Editing a minibinder against a phage tail assembly protein

The surface this binder covers is a mostly helical face of a phage tail assembly protein from Pseudomonadota. It is lined with valine, alanine, leucine, methionine and proline side chains, with several glutamates in the adjoining loops. A 90-residue minibinder lies against it using its first and third helices.

Target sequence: MTKPIKQIASVTLEAPVIRGEQTIEVVELRRPQAGELRGLSLSDLLNMEVTAVIKLLPRISTPALLEQEVAALEPQDLVSIAAEIAGFLLPKSALEAGFQTA

Starting binder sequence: SEEHRRAMLLYSAMMRFAADLLALLYSEEGILSEEDLEKVARKFEEIERRYRRKFRRYPPGELREGLKEIVDALREAIREVLEEARRRRQ

Structure prediction before any mutation:
Amino acid sequence: MTKPIKQIASVTLEAPVIRGEQTIEVVELRRPQAGELRGLSLSDLLNMEVTAVIKLLPRISTPALLEQEVAALEPQDLVSIAAEIAGFLLPKSALEAGFQTA
Amino acid sequence: SEEHRRAMLLYSAMMRFAADLLALLYSEEGILSEEDLEKVARKFEEIERRYRRKFRRYPPGELREGLKEIVDALREAIREVLEEARRRRQ
């Protein structure tokens, strides 16, 4: 292994997603890459707009959730997921390039 | 500190996300009344007051745990209001 380990977060769902015989209790989220952000408003994501988070989630989740499954998540599970996404999107370095809000 | 600034940004983002999510549920499902939204707003204000003061006292190395506590409190507040609303509808 010659590269740093990518940041991955796990969320345990209070209300598991049922997909036929499969029960999804844990959703793994990875840091979004440019391809996964395509077509999404970066401004909406940086503001943590609910609709933008719902659209992003299928692209970064493992198992990959369907939009219908994301829309049916319990609100408290969406809050847990959003917290992990916010941690990925609000990097410390965003304040370094002379754009500090001091 | 820089870590406190980032923590405050995450905190603010999470408070707004939770509020927007509940407003969406109010508009789409009709499960939540205006009174339920007011209850949630009061719970969120209490969480904000409690944890804003607590954040001032956290060492920088413990801010991540503080954010987790806030997220857990938001989840609990949402769950409580939704359960009450669902019981009234039955």

Every structure and outcome here is computational, coming from a prediction of the complex and not from an assay. Each candidate is made from the best design so far, called the baseline, and is compared with it. Edits always refer to the binder.

How does the starting design respond to L21Q+L24A+R75P? It ranks far worse, and no reliable complex is predicted. In the baseline's first helix, Leu21 rests against target Val50, Pro75 and Leu78, and Leu24 grazes Val50. In the third, Arg75 forms a salt bridge with target Glu14 and a hydrogen bond to Ser80. A polar glutamine on a nonpolar patch and a helix-breaking proline are both plausible causes, but their effects cannot be separated.

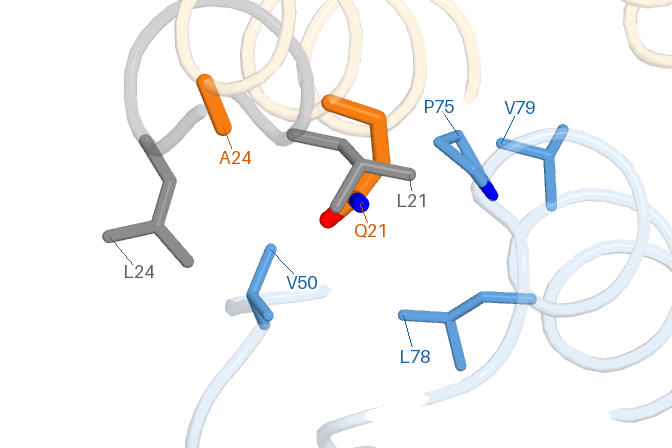
L21Q and L24A near target Val50, Pro75, Leu78 and Val79, with old side chains in gray, new ones in orange and target residues in blue. Each close-up shows one of several predicted models, with close polar atoms joined by dashes; the text counts only contacts that most of the models share.

What does R86Q do, near the end of the third helix? Computed binding goes down sharply, leaving the binder's placement uncertain. Binder Arg86 pairs with Glu74 in a target loop. Glutamine can form hydrogen bonds but is shorter and neutral, which suggests that the charge pair matters.

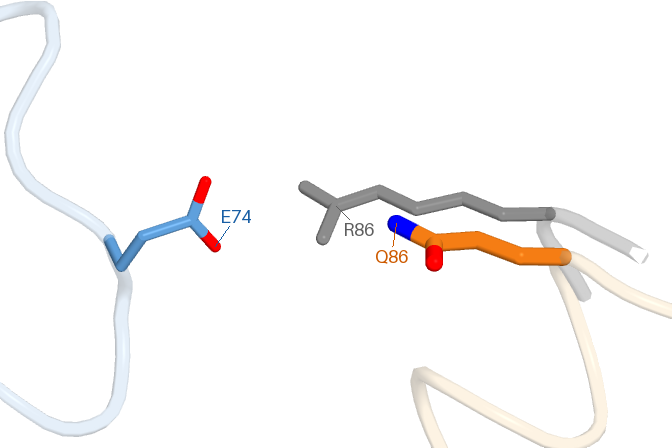
R86Q beside target Glu74.

How does F17V, in the first helix, fare? The predicted effect is strongly negative, with no dependable binding geometry. Binder Phe17 sits among target Met48, Val50, Val53, Val79 and Ala82. Valine is also hydrophobic, but probably too short to reach across this pocket.

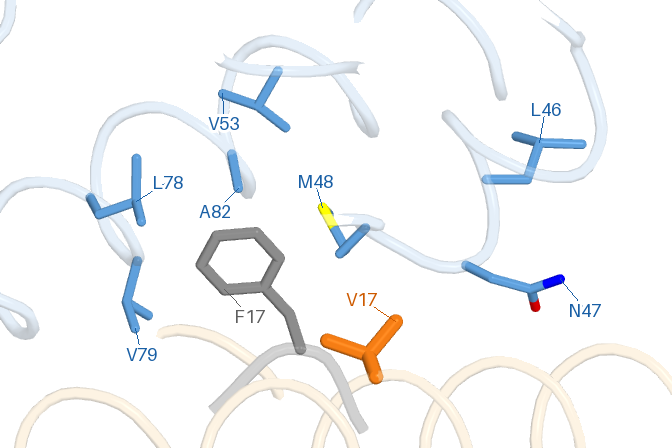
F17V among target Met48, Val53, Leu78, Val79 and Ala82.

What follows from D20W+R79F? The candidate comes out far behind in the prediction and cannot be placed with confidence. Binder Asp20 lies close to the like charge of target Glu49, while binder Arg79 forms a salt bridge with target Glu14. Any relief from removing the repulsion may be outweighed by tryptophan's bulk or by the lost charge pair.

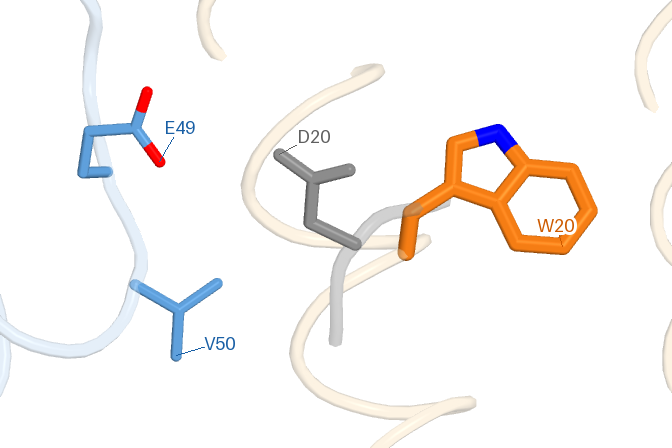
D20W laid onto the baseline's pose, near target Glu49 and Val50.

Where does R6L+L9A+R79K rank? It is about level with the baseline and is not kept. Binder Arg6 lies against target Lys92 and binder Leu9 brushes target Leu90, whereas neither replacement holds a steady contact. The binder also shifts, and its Arg16 stops packing against target Asn47. The new Lys79 preserves the salt bridge to target Glu14, so either positive side chain seems to serve there.

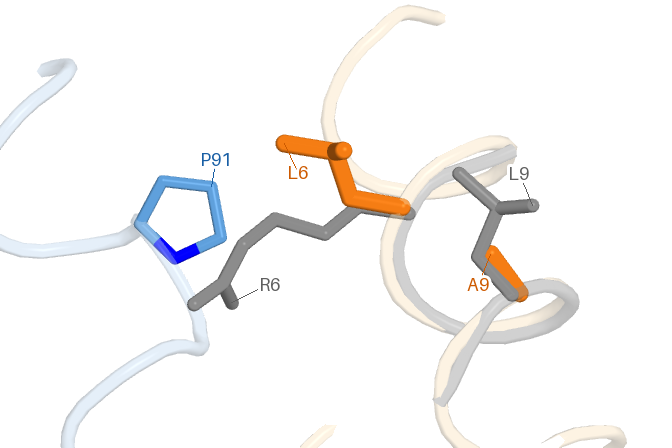
R6L and L9A near target Pro91, with the old binder laid onto the new pose.

What is the effect of F17Y? It is computed to be highly unfavorable, and no trustworthy pose emerges. Tyrosine adds only a hydroxyl to the binder's ring, but the surrounding target side chains, including Met48, Val53 and Val79, are nonpolar. The hydroxyl probably finds neither room nor a hydrogen-bond partner.

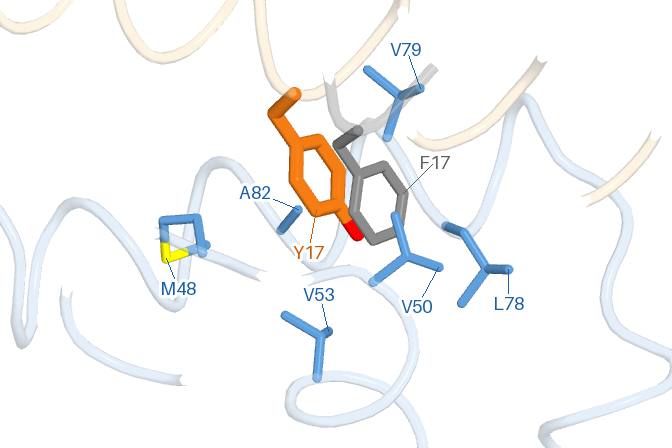
F17Y among target Met48, Val50, Val53, Leu78, Val79 and Ala82.

How does R86Y compare with the baseline? It ranks far worse, with the arrangement of the two chains left in doubt. Tyrosine is large but has no positive charge to offer target Glu74, so size apparently cannot stand in for the salt bridge.

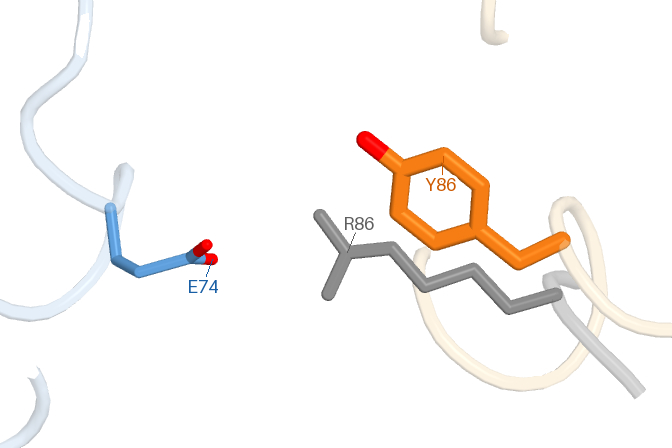
R86Y next to target Glu74.

What happens with D20N, in the first helix? Computed binding goes up, and this candidate becomes the baseline. Asparagine has nearly the shape of aspartate, but carries no negative charge toward target Glu49 and makes a hydrogen bond to the backbone of target Met48. Both changes plausibly help. Elsewhere, binder Leu24 settles against target Val50, while binder Arg16 gives up its salt bridge with Glu49.

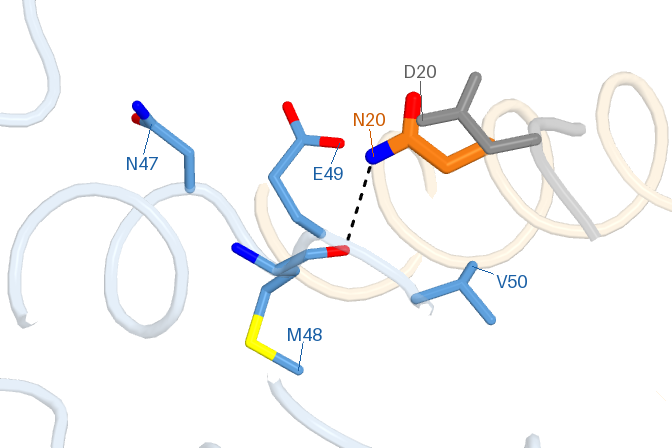
D20N with target Asn47, Met48, Glu49 and Val50.

How does L25V affect the prediction? The ranking is essentially unchanged, so Leu25 stays. This first-helix leucine leans on target Pro75, which the shorter valine only skims. Binder Asn20 loses its backbone hydrogen bond and Leu24 its packing, while binder Arg16 gains a hydrogen bond to the backbone of target Asn47. The position seems to tolerate a smaller nonpolar residue.

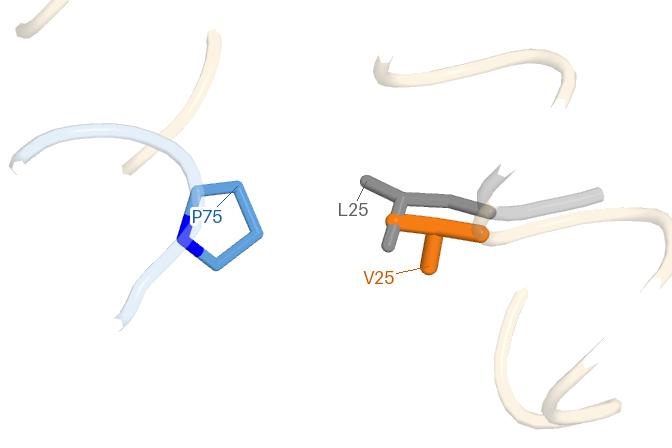
L25V beside target Pro75.

What does R86S do to this baseline? The predicted effect is negative. Serine makes no lasting contact with the target, and the salt bridge to target Glu74 is gone. The drop is smaller than with glutamine or tyrosine, but those were tried before D20N, so serine is not necessarily the milder substitute.

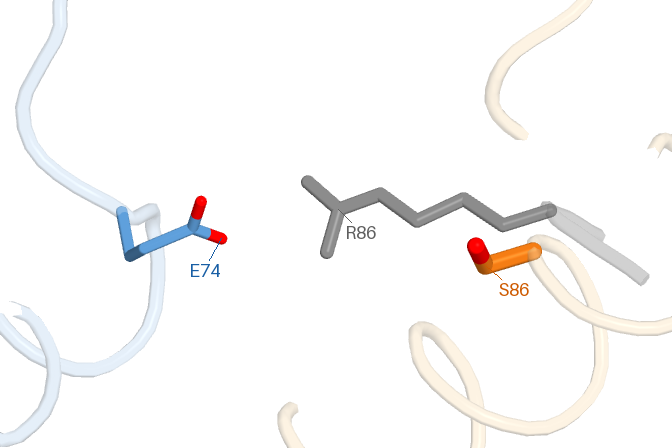
R86S near target Glu74.

How does R16Q+F17L+L24W turn out? It falls far behind in the prediction, without a credible docked position. In the baseline, these first-helix residues meet target Asn47, the nonpolar pocket and Val50, respectively. The earlier single edits make the loss of binder Phe17 a likely cause, although the other two edits may contribute.

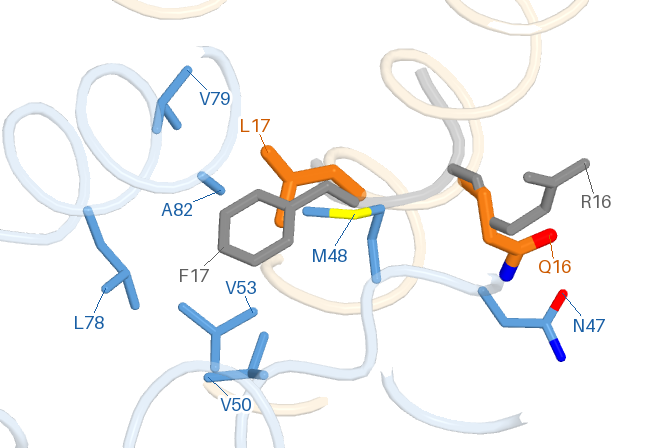
F17L and R16Q with target Asn47, Met48, Val50, Val53, Leu78, Val79 and Ala82.

What comes of L10Y+L24Y, both in the first helix? The pair ranks far better and is carried forward. Binder Tyr10 keeps leucine's contacts with target Ala86 and Leu90, and also reaches Ala83, hydrogen bonding to its backbone. Binder Tyr24 extends from target Val50 onto Thr51 and Ile54, and binder Ile78 now meets target Pro75 and Gln76. The rings probably cover the surface on either side of the pocket more fully, though neither edit can be credited alone.

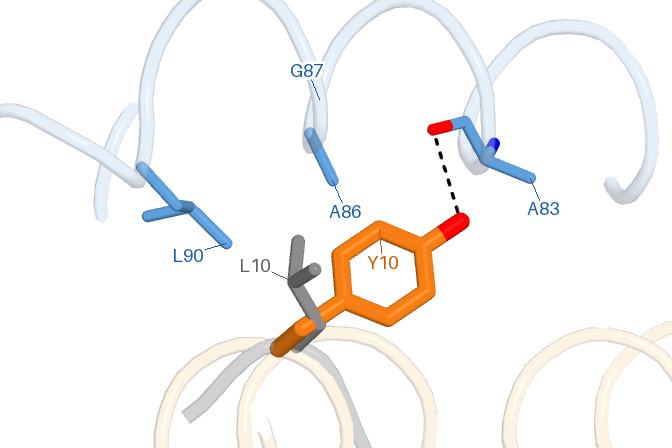
L10Y against target Ala83, Ala86, Gly87 and Leu90.

Where does R6L+M14V+V71I land? Computed binding goes down steeply. Binder Leu6 picks up target Ala94 and Phe99 where arginine had no steady partner, and binder Ile71 touches target Ala83 just as valine did. However, binder Met14 spans target Ala82 and Ala83, whereas Val14 reaches only Ala83, and binder Tyr24 loses target Ile54. Shortening position 14 is a reasonable suspect, particularly as valine suits helices less well than methionine.

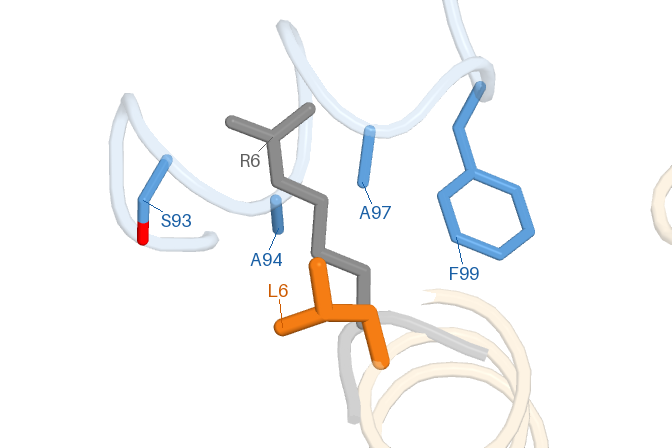
R6L near target Ser93, Ala94, Ala97 and Phe99.

What is the result of V71I+R79K, both in the third helix? The predicted effect is neutral, and the baseline stands. Binder Ile71 keeps the contact with target Ala83. Binder Lys79 forms a salt bridge with target Glu14, which arginine only grazes in this baseline, yet brings no net gain. The result makes V71I a less likely cause of the preceding drop.

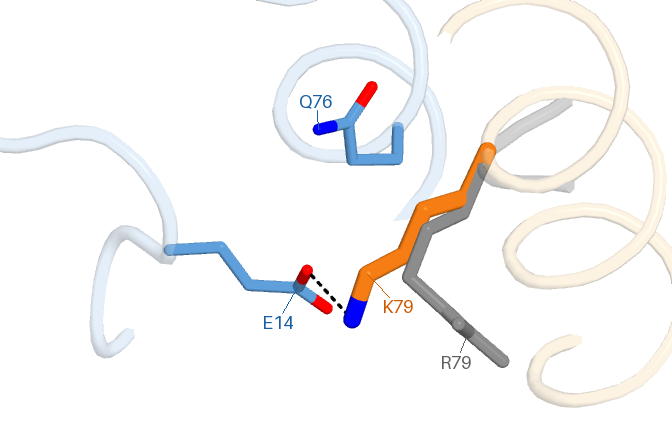
R79K with target Glu14 and Gln76.

How does H4L+R6L+Y10F fare? It is computed to be favorable, and all three edits enter the baseline. Binder position 4 has no steady target contact before or after, and Leu6 gains only a light touch on target Pro91 and Ala94. Binder Phe10 stays on target Ala83 and Ala86, trades Leu90 for Gly87 and lacks tyrosine's hydrogen bond. That bond therefore appears dispensable, and a plain ring may lie well on these small residues, but the source of the gain is not isolated.

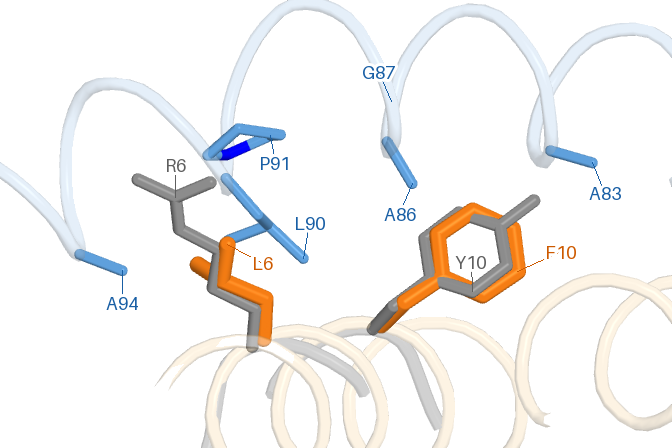
Y10F and R6L with target Ala83, Ala86, Gly87, Leu90, Pro91 and Ala94.

What does R64P do in the third helix? The candidate ranks worse. Neither residue touches the target steadily, and the small contact changes elsewhere do not explain the result. Proline lacks the backbone hydrogen used in helical bonding and may disturb the binder's own structure.

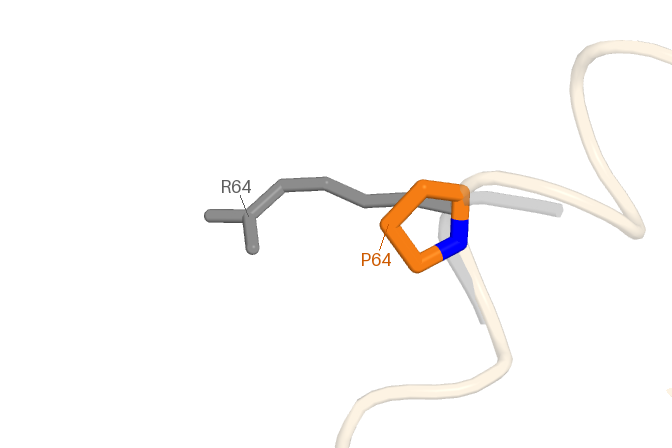
R64P, with no target residue close enough to be drawn.

How does F10Y+M14V+R79K compare? It comes out far behind in the prediction. Binder Tyr10 regains its hydrogen bond to target Ala83, and Lys79 maintains the salt bridge with target Glu14. Once more, binder Val14 misses target Ala82 and binder Tyr24 loses target Ile54. Since Tyr10 and Lys79 were tolerated together earlier and both candidates with M14V drop steeply, that edit is the likeliest cause, though it is not tested alone.

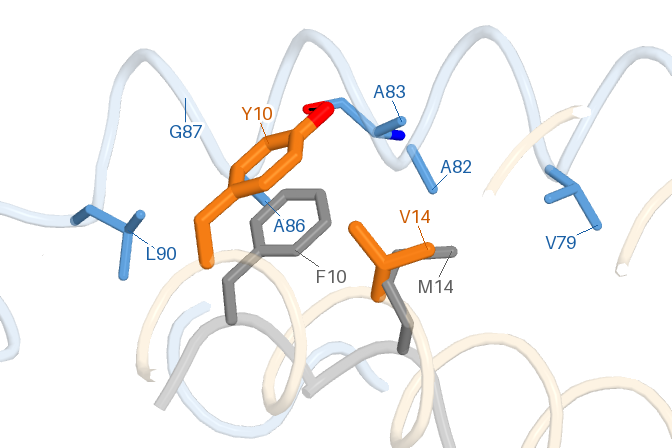
F10Y and M14V with target Val79, Ala82, Ala83, Ala86, Gly87 and Leu90.

What happens with F17I? The predicted effect is large and negative, and the binder has no well-defined position. Its Phe17 contacts target Met48, Val50, Leu78, Val79 and Ala82 in the baseline. Branched isoleucine presumably cannot fill the space of a flat ring, even with aromatic residues now at binder positions 10 and 24.

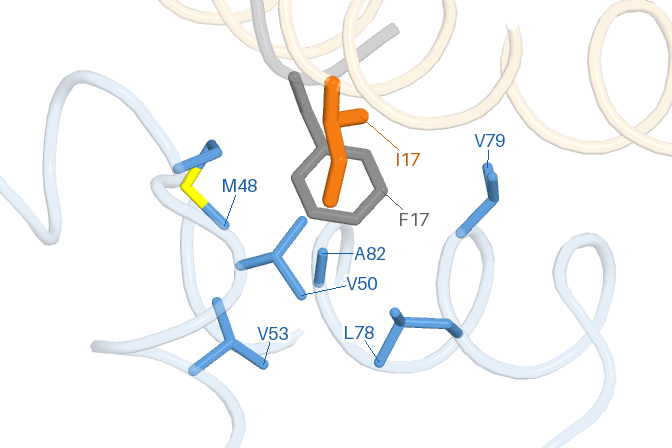
F17I among target Met48, Val50, Val53, Leu78, Val79 and Ala82.

Where does A13S+R64P rank? It is computed to be unfavorable. Binder Ala13, in the first helix, sits against target Leu90, while serine only brushes target Met48 and Ala86. Binder Pro64 now touches target Phe99, and binder Tyr24 loses target Thr51. Because R64P alone also ranks worse, no separate penalty can be assigned to serine.

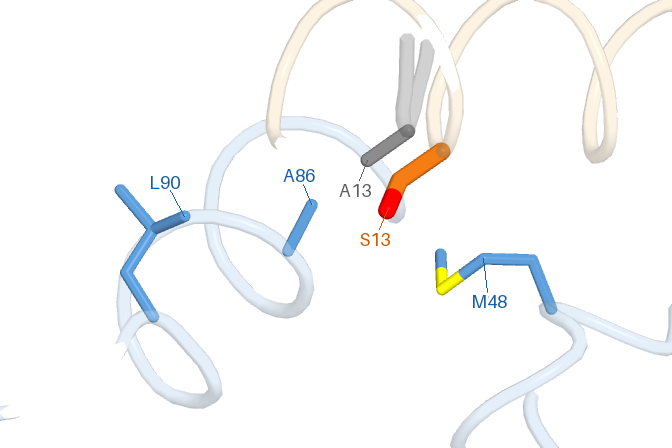
A13S near target Met48, Ala86 and Leu90.

The best design overall carries H4L+R6L+L10F+D20N+L24Y. It ranks far better than the start, and its interface is predicted with confidence.

Final binder sequence: SEELRLAMLFYSAMMRFAANLLAYLYSEEGILSEEDLEKVARKFEEIERRYRRKFRRYPPGELREGLKEIVDALREAIREVLEEARRRRQ

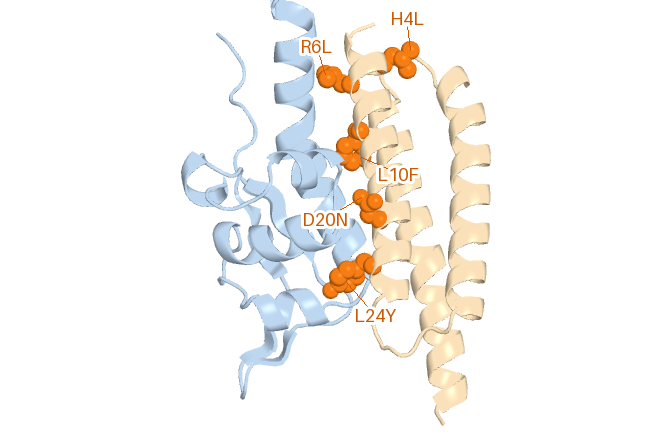
The whole final complex, with the target in pale blue, the binder in pale orange and side chains that differ from the start as orange spheres.

Against this target, the predictions favor a nonpolar stripe along the binder's first helix, centered on Phe17 in the pocket formed by target Met48, Val50, Leu78, Val79 and Ala82. Beside it, they appear to prefer a long side chain such as methionine at binder position 14. They also favor aromatic rings, introduced together, at position 10 over target Ala83, Ala86 and Gly87 and at position 24 over target Val50, Thr51 and Ile54. Binder position 20 does best with a compact, neutral amide that can bond to the target backbone near Glu49.

On the binder's third helix, the predictions favor positive charge: Arg86 opposite target Glu74, and arginine or lysine at position 79, alongside the retained Arg75, opposite target Glu14. Binder positions 25 and 71 seem to tolerate conservative changes. The edits to avoid, by these predictions, are replacing Phe17, even with tyrosine, removing the charge at 86, placing an acid at 20, putting proline in the third helix and, probably, shortening Met14 to valine.